# Reading a minibinder interface on lysozyme

The surface covered by this binder is a mostly helical face of a lysozyme from Pseudomonadota. A largely hydrophobic helix near the target's N-terminus runs through it, flanked by helices bearing charged side chains. The binder has 88 residues, forming an N-terminal loop and three helices.

Target sequence: MASRIKTSVVIGMVATALISGAEGLRTQAYKDPVGIPTICFGETRGVKIGDTATREQCRAMLDGRLVEISAAIDRCLVTAVPDMSYAALLSLAYNIGSGAFCASTLVKKANAGDVAGACEEILRWDKAGGVALPGLTRRRGDEHDLCRQGLGGKPHSRGAGI

Starting binder: MAVRRLTREEIKEGLREFYEAVKAGRVTAAELFVFEGLLVYLLERYPEPIDPIRAAVRRLARRVLRGRGKPSIEEVVELYRRVLRHLE

In silico complex, binder last:
Amino acid sequence: MASRIKTSVVIGMVATALISGAEGLRTQAYKDPVGIPTICFGETRGVKIGDTATREQCRAMLDGRLVEISAAIDRCLVTAVPDMSYAALLSLAYNIGSGAFCASTLVKKANAGDVAGACEEILRWDKAGGVALPGLTRRRGDEHDLCRQGLGGKPHSRGAGI
Amino acid sequence: MAVRRLTREEIKEGLREFYEAVKAGRVTAAELFVFEGLLVYLLERYPEPIDPIRAAVRRLARRVLRGRGKPSIEEVVELYRRVLRHLE
Repeated sequence: MASRIKTSVVIGMVATALISGAEGLRTQAYKDPVGIPTICFGETRGVKIGDTATREQCRAMLDGRLVEISAAIDRCLVTAVPDMSYAALLSLAYNIGSGAFCASTLVKKANAGDVAGACEEILRWDKAGGVALPGLTRRRGDEHDLCRQGLGGKPHSRGAGI
Repeated sequence: MAVRRLTREEIKEGLREFYEAVKAGRVTAAELFVFEGLLVYLLERYPEPIDPIRAAVRRLARRVLRGRGKPSIEEVVELYRRVLRHLE
């Protein structure tokens, strides 16, 4: 990969923004809406109520998880996707897990050349514990709109022009 | 496409590149999300002064993403200047 530092920086920064805006930063473990112990920027792996972390530790956790998840989804998402769309998909995969992402209809559509249809699939991931959550729906909407705008098309998902 | 932690110098360069884009009139939702992401990096060291700025940037980014009007260059430059006051 003849990576320019700006390309990897852009993807990481946009994914970080999407995740931090949706998850917030909590230095003390808390229960999410379905009771899962969560800390930092939405990290759940190995988390127990009572755990704490510094802001520096939370940043390191996010950076490490983004590296891990991007490597995992690069193995299953084999089609070229523009940088802004990729950042949106990375944010989704961070939230739902790389396993669910890779098994999704989203990835099947993208790999079949239908990247616009893949962006639409983002909106379906709006449930936790079988219940649609308004906060999750808003998050999916941001990821969807950015995914579509990354393709350079006309993003009229809400009827508003840009 | 490998994602990695940015160095302090890379963060500063990203902020300069963002400012140049804004001066050129490029105030897209994508550019504003990039700016917010850079600010999230700064939260590690400057959480109290940076978090309100980050939140304001997110509100602008969402406004543009929803097609509810482009922020003025002056509005975005002022947020950028607030960040600079904390960087040296």

Nothing here is measured in a lab: both the structures and the effect of each change are computed. Each candidate is built from, and compared with, the template, meaning the best design so far. Substitutions are always in the binder.

## Around the rim

We begin with E17->I + E36->Q + R66->F. Binder E17 has no stable partner on the target, E36 rests on target A17, and R66 grazes target R138. Predicted affinity falls sharply, and the model can no longer place the binder reliably. Three charges disappear together, so no one substitution can be blamed.

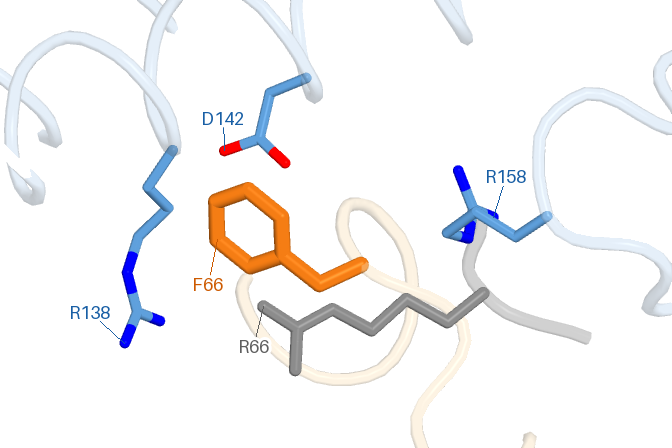
R66->F overlaid on the template's pose near target R138, D142 and R158, with the old side chain gray, the new one orange and target residues blue. Here and below, any dashes link polar atoms that lie close in one sampled model; a bond that most other predictions lack is treated as absent in the text.

E10->L changes a helix 1 glutamate that makes no lasting contact with the target. The substitution is predicted to be very harmful, and no dependable binding arrangement emerges. The contacts do not explain this; the glutamate may support the binder's own helix or its charge balance.

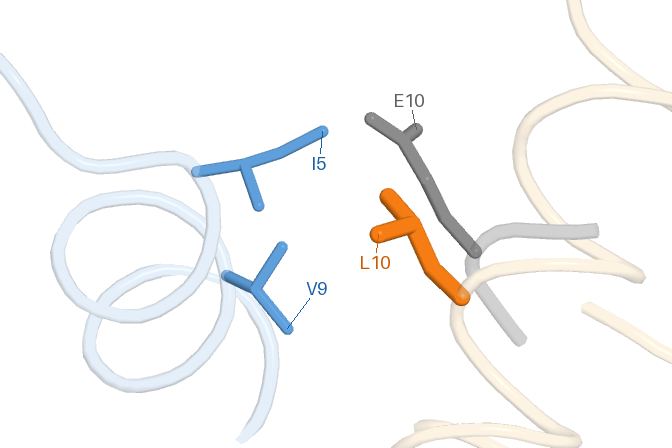
E10->L overlaid on the template's pose, with target I5 and V9.

## Helix 2 and the N-terminal loop

Binder V40 lies against target T16 and S20. With V40->R, predicted affinity is essentially unchanged. The arginine keeps S20 but not T16, while binder R58 picks up target G21 and binder L6 leaves target M13. Arginine's long aliphatic stem can plausibly stand in for part of valine's surface. The template keeps valine.

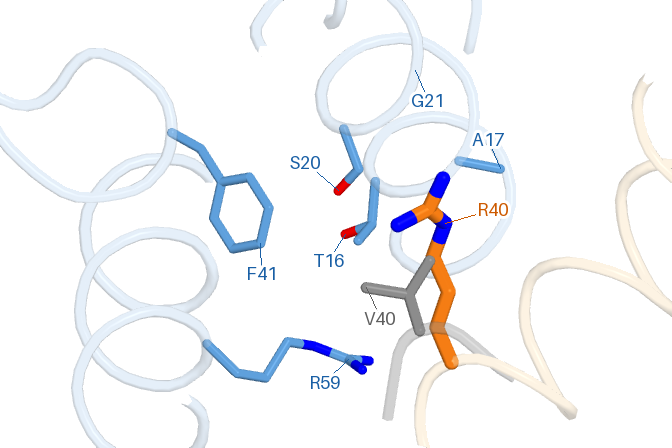
V40->R beside target T16, A17, S20 and R59.

Y41->N replaces a tyrosine that both leans on target R59 and hydrogen-bonds to it. This is predicted to be harmless, though no improvement, and tyrosine stays. Asparagine preserves the hydrogen bond, and binder E44 now packs against R59, perhaps making up for the missing ring.

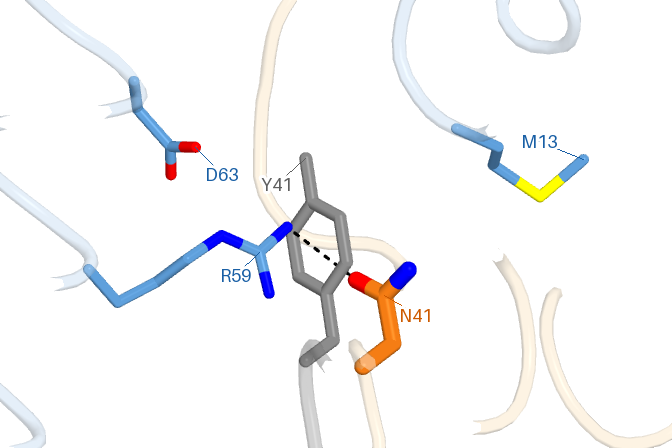
Y41->N with target M13, R59 and D63.

In the N-terminal loop, binder A2 only brushes target S8. The predicted effect of A2->T is neutral, so it is not adopted. The threonine forms a backbone hydrogen bond to S8, which apparently adds little; such a bond may simply replace one to water.

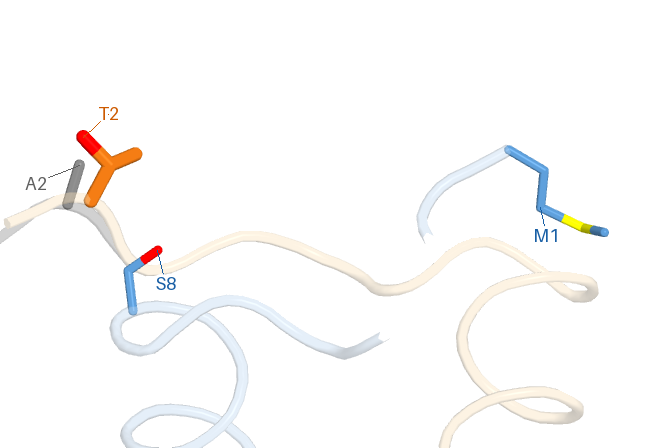
A2->T with target M1 and S8.

A29->V enlarges a helix 2 residue that just reaches target Q149. Predicted affinity holds steady, and alanine remains. Valine does settle against Q149, but covering a polar side chain at the rim probably earns little.

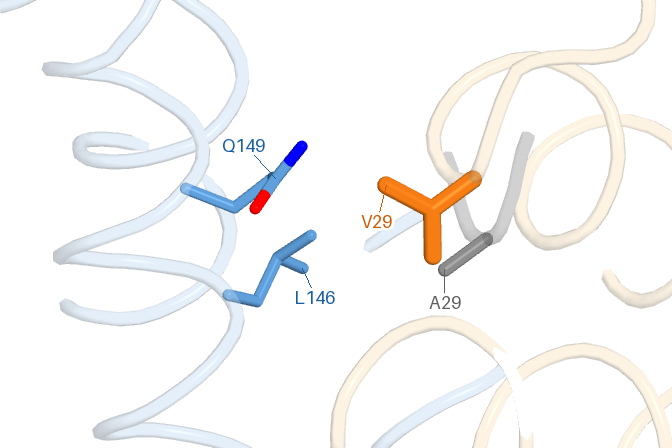
A29->V beside target L146 and Q149.

A2->S puts a smaller hydroxyl side chain at the binder position that skims target S8. It is predicted to be harmless, and the template stands. The backbone bond to S8 appears again, and binder E13 forms a salt bridge with target R4. Position 2 seems indifferent among these small residues.

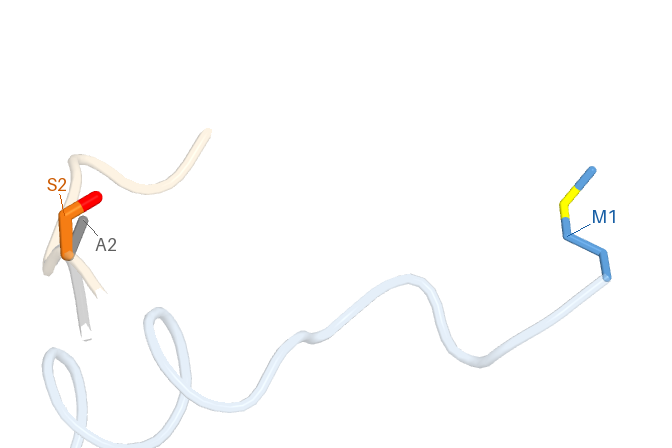
A2->S with target M1.

## Against the hydrophobic helix

Now take E17->F + F33->Y + L65->Y. Binder E17 has no regular target contact, F33 sits on target V14 and L18, and L65 lies along target D142, D145 and Q149. The predicted effect is strongly negative, leaving the binder's placement uncertain. A hydroxyl in the hydrophobic patch or crowding at position 65 could be responsible, but the causes cannot be separated.

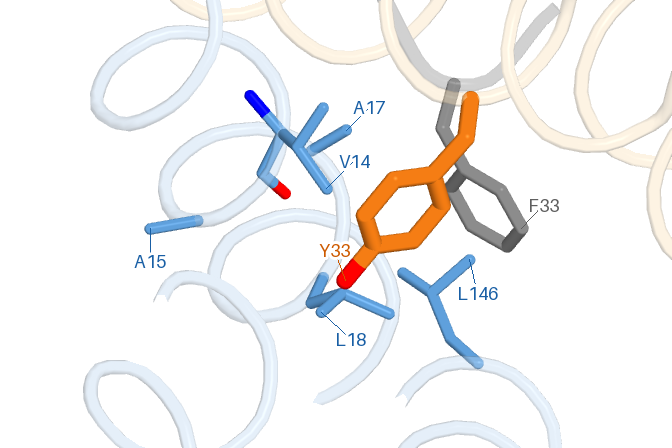
F33->Y overlaid on the template's pose, with target V14, A17, L18 and L146.

L6->A shortens a loop leucine that packs against target M13. Predicted affinity rises greatly, and this candidate becomes the template. Alanine makes only glancing contact with target V9 and M13, but its neighbours engage: binder M1 and A2 form backbone hydrogen bonds to target D74 and S8 respectively, and binder R4 meets target V9. The leucine probably kept the loop from settling, so a hydrophobic contact can cost more than it gives.

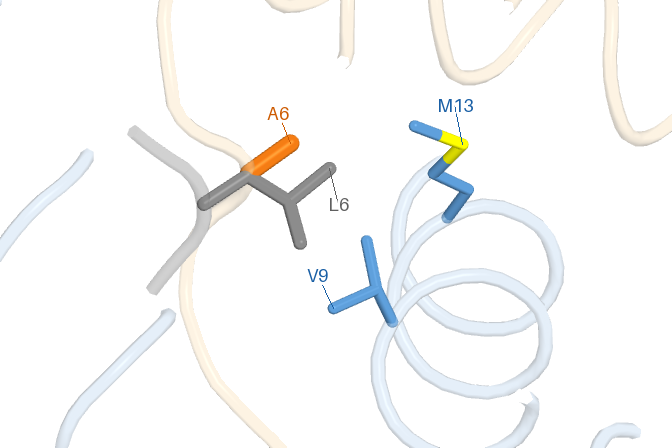
L6->A with target V9 and M13.

In this template, binder F33 touches target V14, L18 and L146. F33->L is predicted to be helpful, a clear gain that is carried forward. Leucine retains the same partners. Binder V3 reaches target L90, and binder L65 gains target D142 while trading packing on Q149 for a backbone hydrogen bond; binder A2 loses its bond to target S8. A smaller, branched side chain likely fits this aliphatic patch better than a rigid ring.

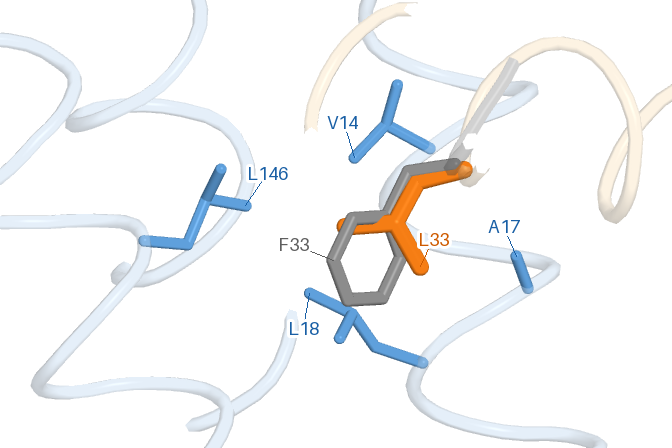
F33->L among target V14, A17, L18 and L146.

G37->S adds a side chain where helix 2 passes over target M13 and A17, hardly touching them. Predicted affinity decreases steeply, and glycine is retained. Serine presses on both residues, while binder V3 loses target L90 and binder E13 loses target I5. The helices probably approach too closely here to admit even a small polar group.

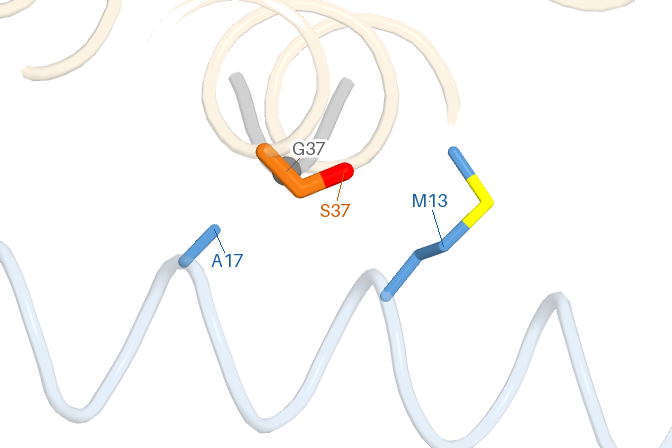
G37->S against target M13 and A17.

## The flanking contacts of helices 1, 2 and 3

Binder E10 now rests on target V9. E10->Y is predicted to be very harmful and is set aside. Tyrosine still touches V9, but the binder's N-terminal loop rearranges: it gains backbone hydrogen bonds to target S70, D74 and Y86, while binder M1 stops packing on Y86 and binder R4 leaves V9. As with leucine, losing the carboxylate may be what matters.

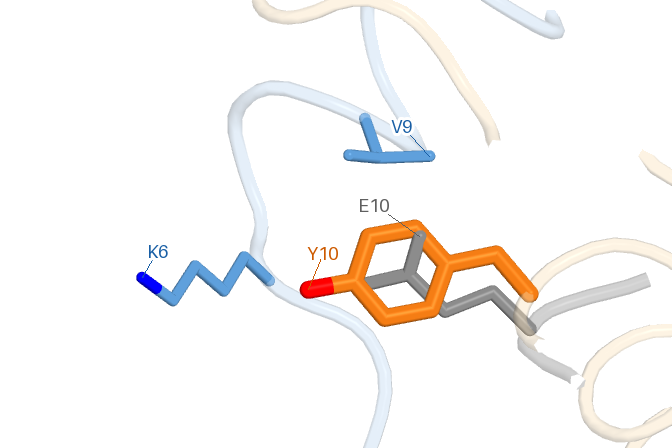
E10->Y with target K6 and V9.

Binder L65 packs on target D142, D145 and L146, with a backbone hydrogen bond to Q149. With L65->E, predicted affinity drops heavily and the modelled complex becomes unreliable. The likely reason is that a carboxylate lands beside two aspartates, while the leucine's hydrophobic fit against L146 is given up.

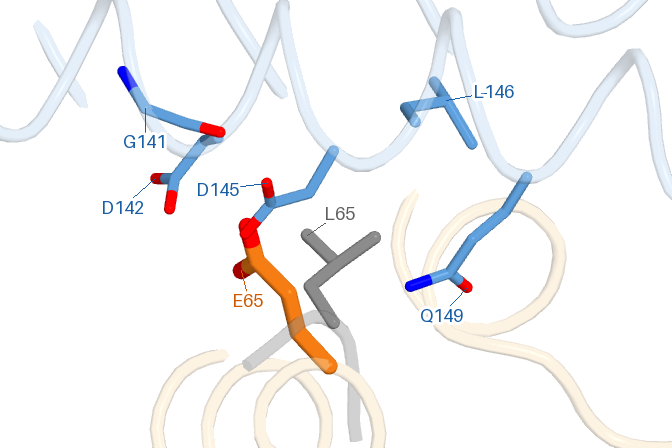
L65->E overlaid on the template's pose, with target D142, D145, L146 and Q149.

E13->Q + E36->I + P47->Q alters binder residues that touch target I5, A17 and R55, respectively. The predicted effect is severely negative, with no trustworthy placement of the binder. Two acidic groups vanish along with a proline that may shape the loop after helix 2, and any of these could matter.

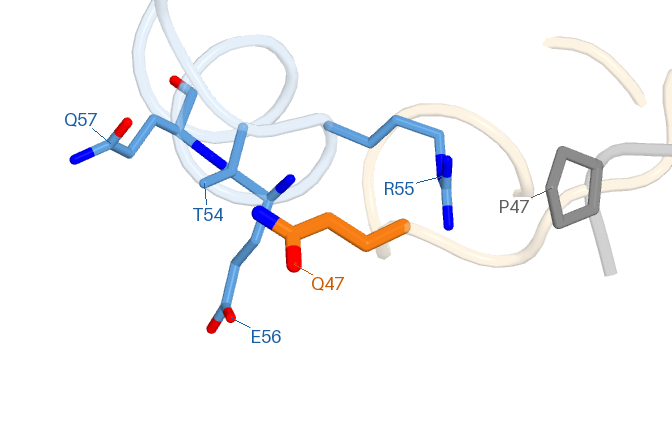
P47->Q overlaid on the template's pose, near target T54, R55, E56 and Q57.

Consider L33->R + E36->Y + L65->V. Binder L33 covers target V14, L18 and L146, E36 meets target A17, and L65 spans target D142, D145, L146 and Q149. Predicted affinity falls a long way, and the model settles on no convincing complex. Burying arginine among hydrophobic residues is a natural suspect, although it is never tested alone.

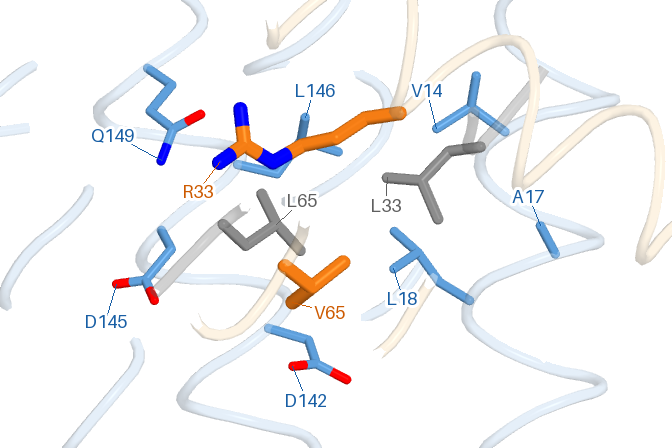
L33->R and L65->V overlaid on the template's pose, with target V14, L18, D142, D145 and L146.

In E10->Y + E36->V + R66->E, binder E10 starts on target V9 and E36 on target A17. Binder R66 by now hydrogen-bonds to the backbone of target R138, packs on G141 and D142, and forms salt bridges with D142 and D145. The combination is predicted to be very harmful, and the binding geometry is left in doubt. Reversing the charge should repel the aspartates, but E10->Y already carries a large predicted cost by itself.

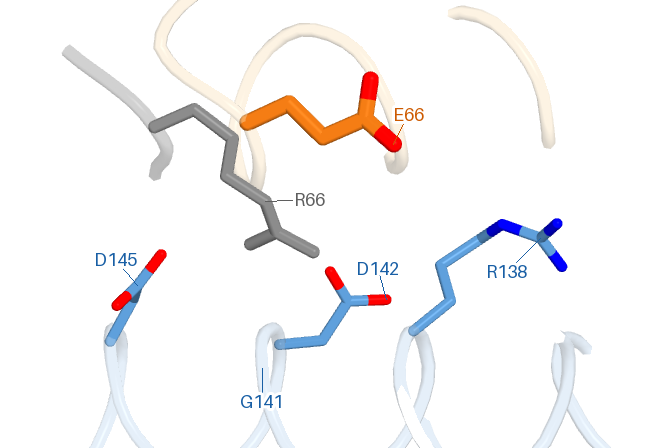
R66->E overlaid on the template's pose, with target R138, G141, D142 and D145.

E17->D + V40->L + L43->E involves helices 1 and 2. Binder E17 currently hydrogen-bonds to target S3 and the backbone of target R4, V40 touches target T16, S20 and F41, and L43 scarcely reaches target R55. Predicted affinity clearly increases, giving a new template. D17 withdraws to faint contact, L40 covers target T16, A17 and S20, and E43 forms a salt bridge with R55. Binder E44 also pairs with target R59. Matching acids to these arginines is a plausible explanation, but the credit belongs to the set.

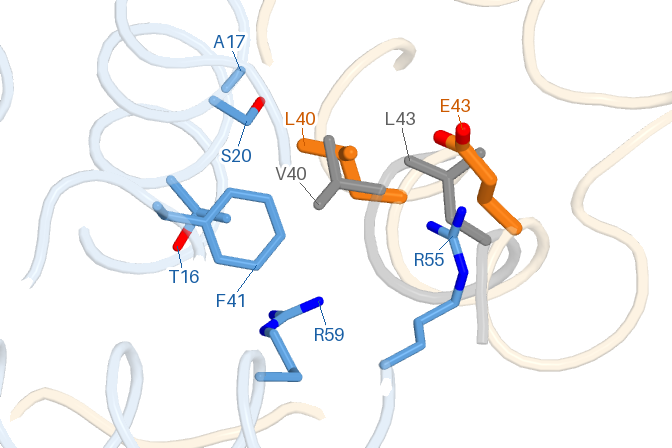
V40->L and L43->E with target T16, A17, S20, R55 and R59.

E10->T changes the binder glutamate that now lightly touches target I5, K6 and V9. Predicted affinity decreases markedly, so glutamate stays. Threonine packs on I5, and binder E20 pairs with target R4, but the salt bridge from binder E44 to target R59 is lost, as is binder R4's contact with target V9. Three uncharged replacements of differing shape all carry large predicted costs, which suggests a role for the charge that direct contacts do not reveal.

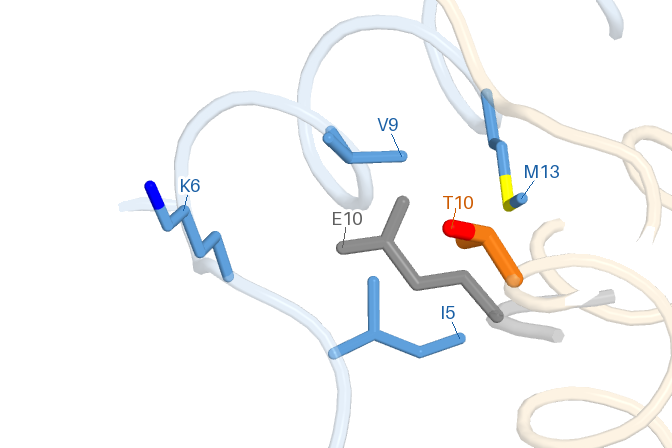
E10->T with target I5, K6, V9 and M13.

## The whole interface

The best design carries L6->A + E17->D + F33->L + V40->L + L43->E. Its predicted affinity is far above that of the starting binder, and its interface is modelled with confidence.

Final binder: MAVRRATREEIKEGLRDFYEAVKAGRVTAAELLVFEGLLLYLEERYPEPIDPIRAAVRRLARRVLRGRGKPSIEEVVELYRRVLRHLE

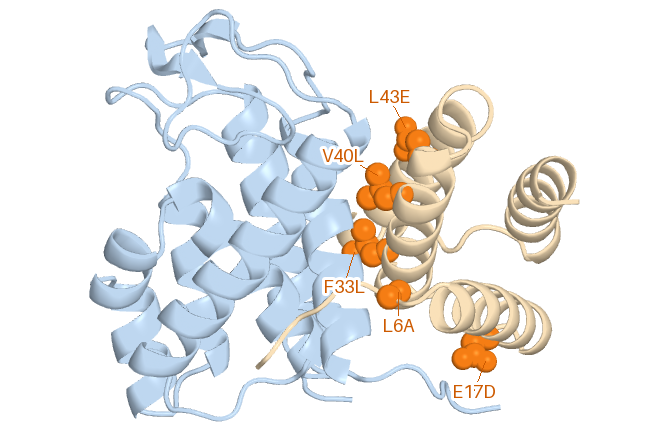
The final complex, with the target pale blue, the binder pale orange and the side chains that differ from the start as orange spheres.

At the centre, the predictions favor a close, aliphatic fit. Binder L33 covers target V14, L18 and L146, binder L38 and Y41 meet target M13, and glycine at position 37 appears to let the helices approach. Alanine is preferred to leucine at position 6, with binder M1 and V3 lying against target I11 and its surroundings.

On the flanks, the predictions favor complementary charges. Binder E43 and E44 face target R55 and R59, while binder R58, R62 and R66 pair with target D142, and R66 also with D145. These pairings are seen in the model but not tested singly. Position 65 is best left as leucine, against target L146. Binder positions 2, 29, 40 and 41 tolerate the single substitutions tried.

The clearest things to avoid, by prediction, are serine at position 37, an acid at 65 and the loss of glutamate at 10. Replacing binder E36 also deserves caution, since it occurs only in combinations with large predicted losses, though its own part in them is unknown.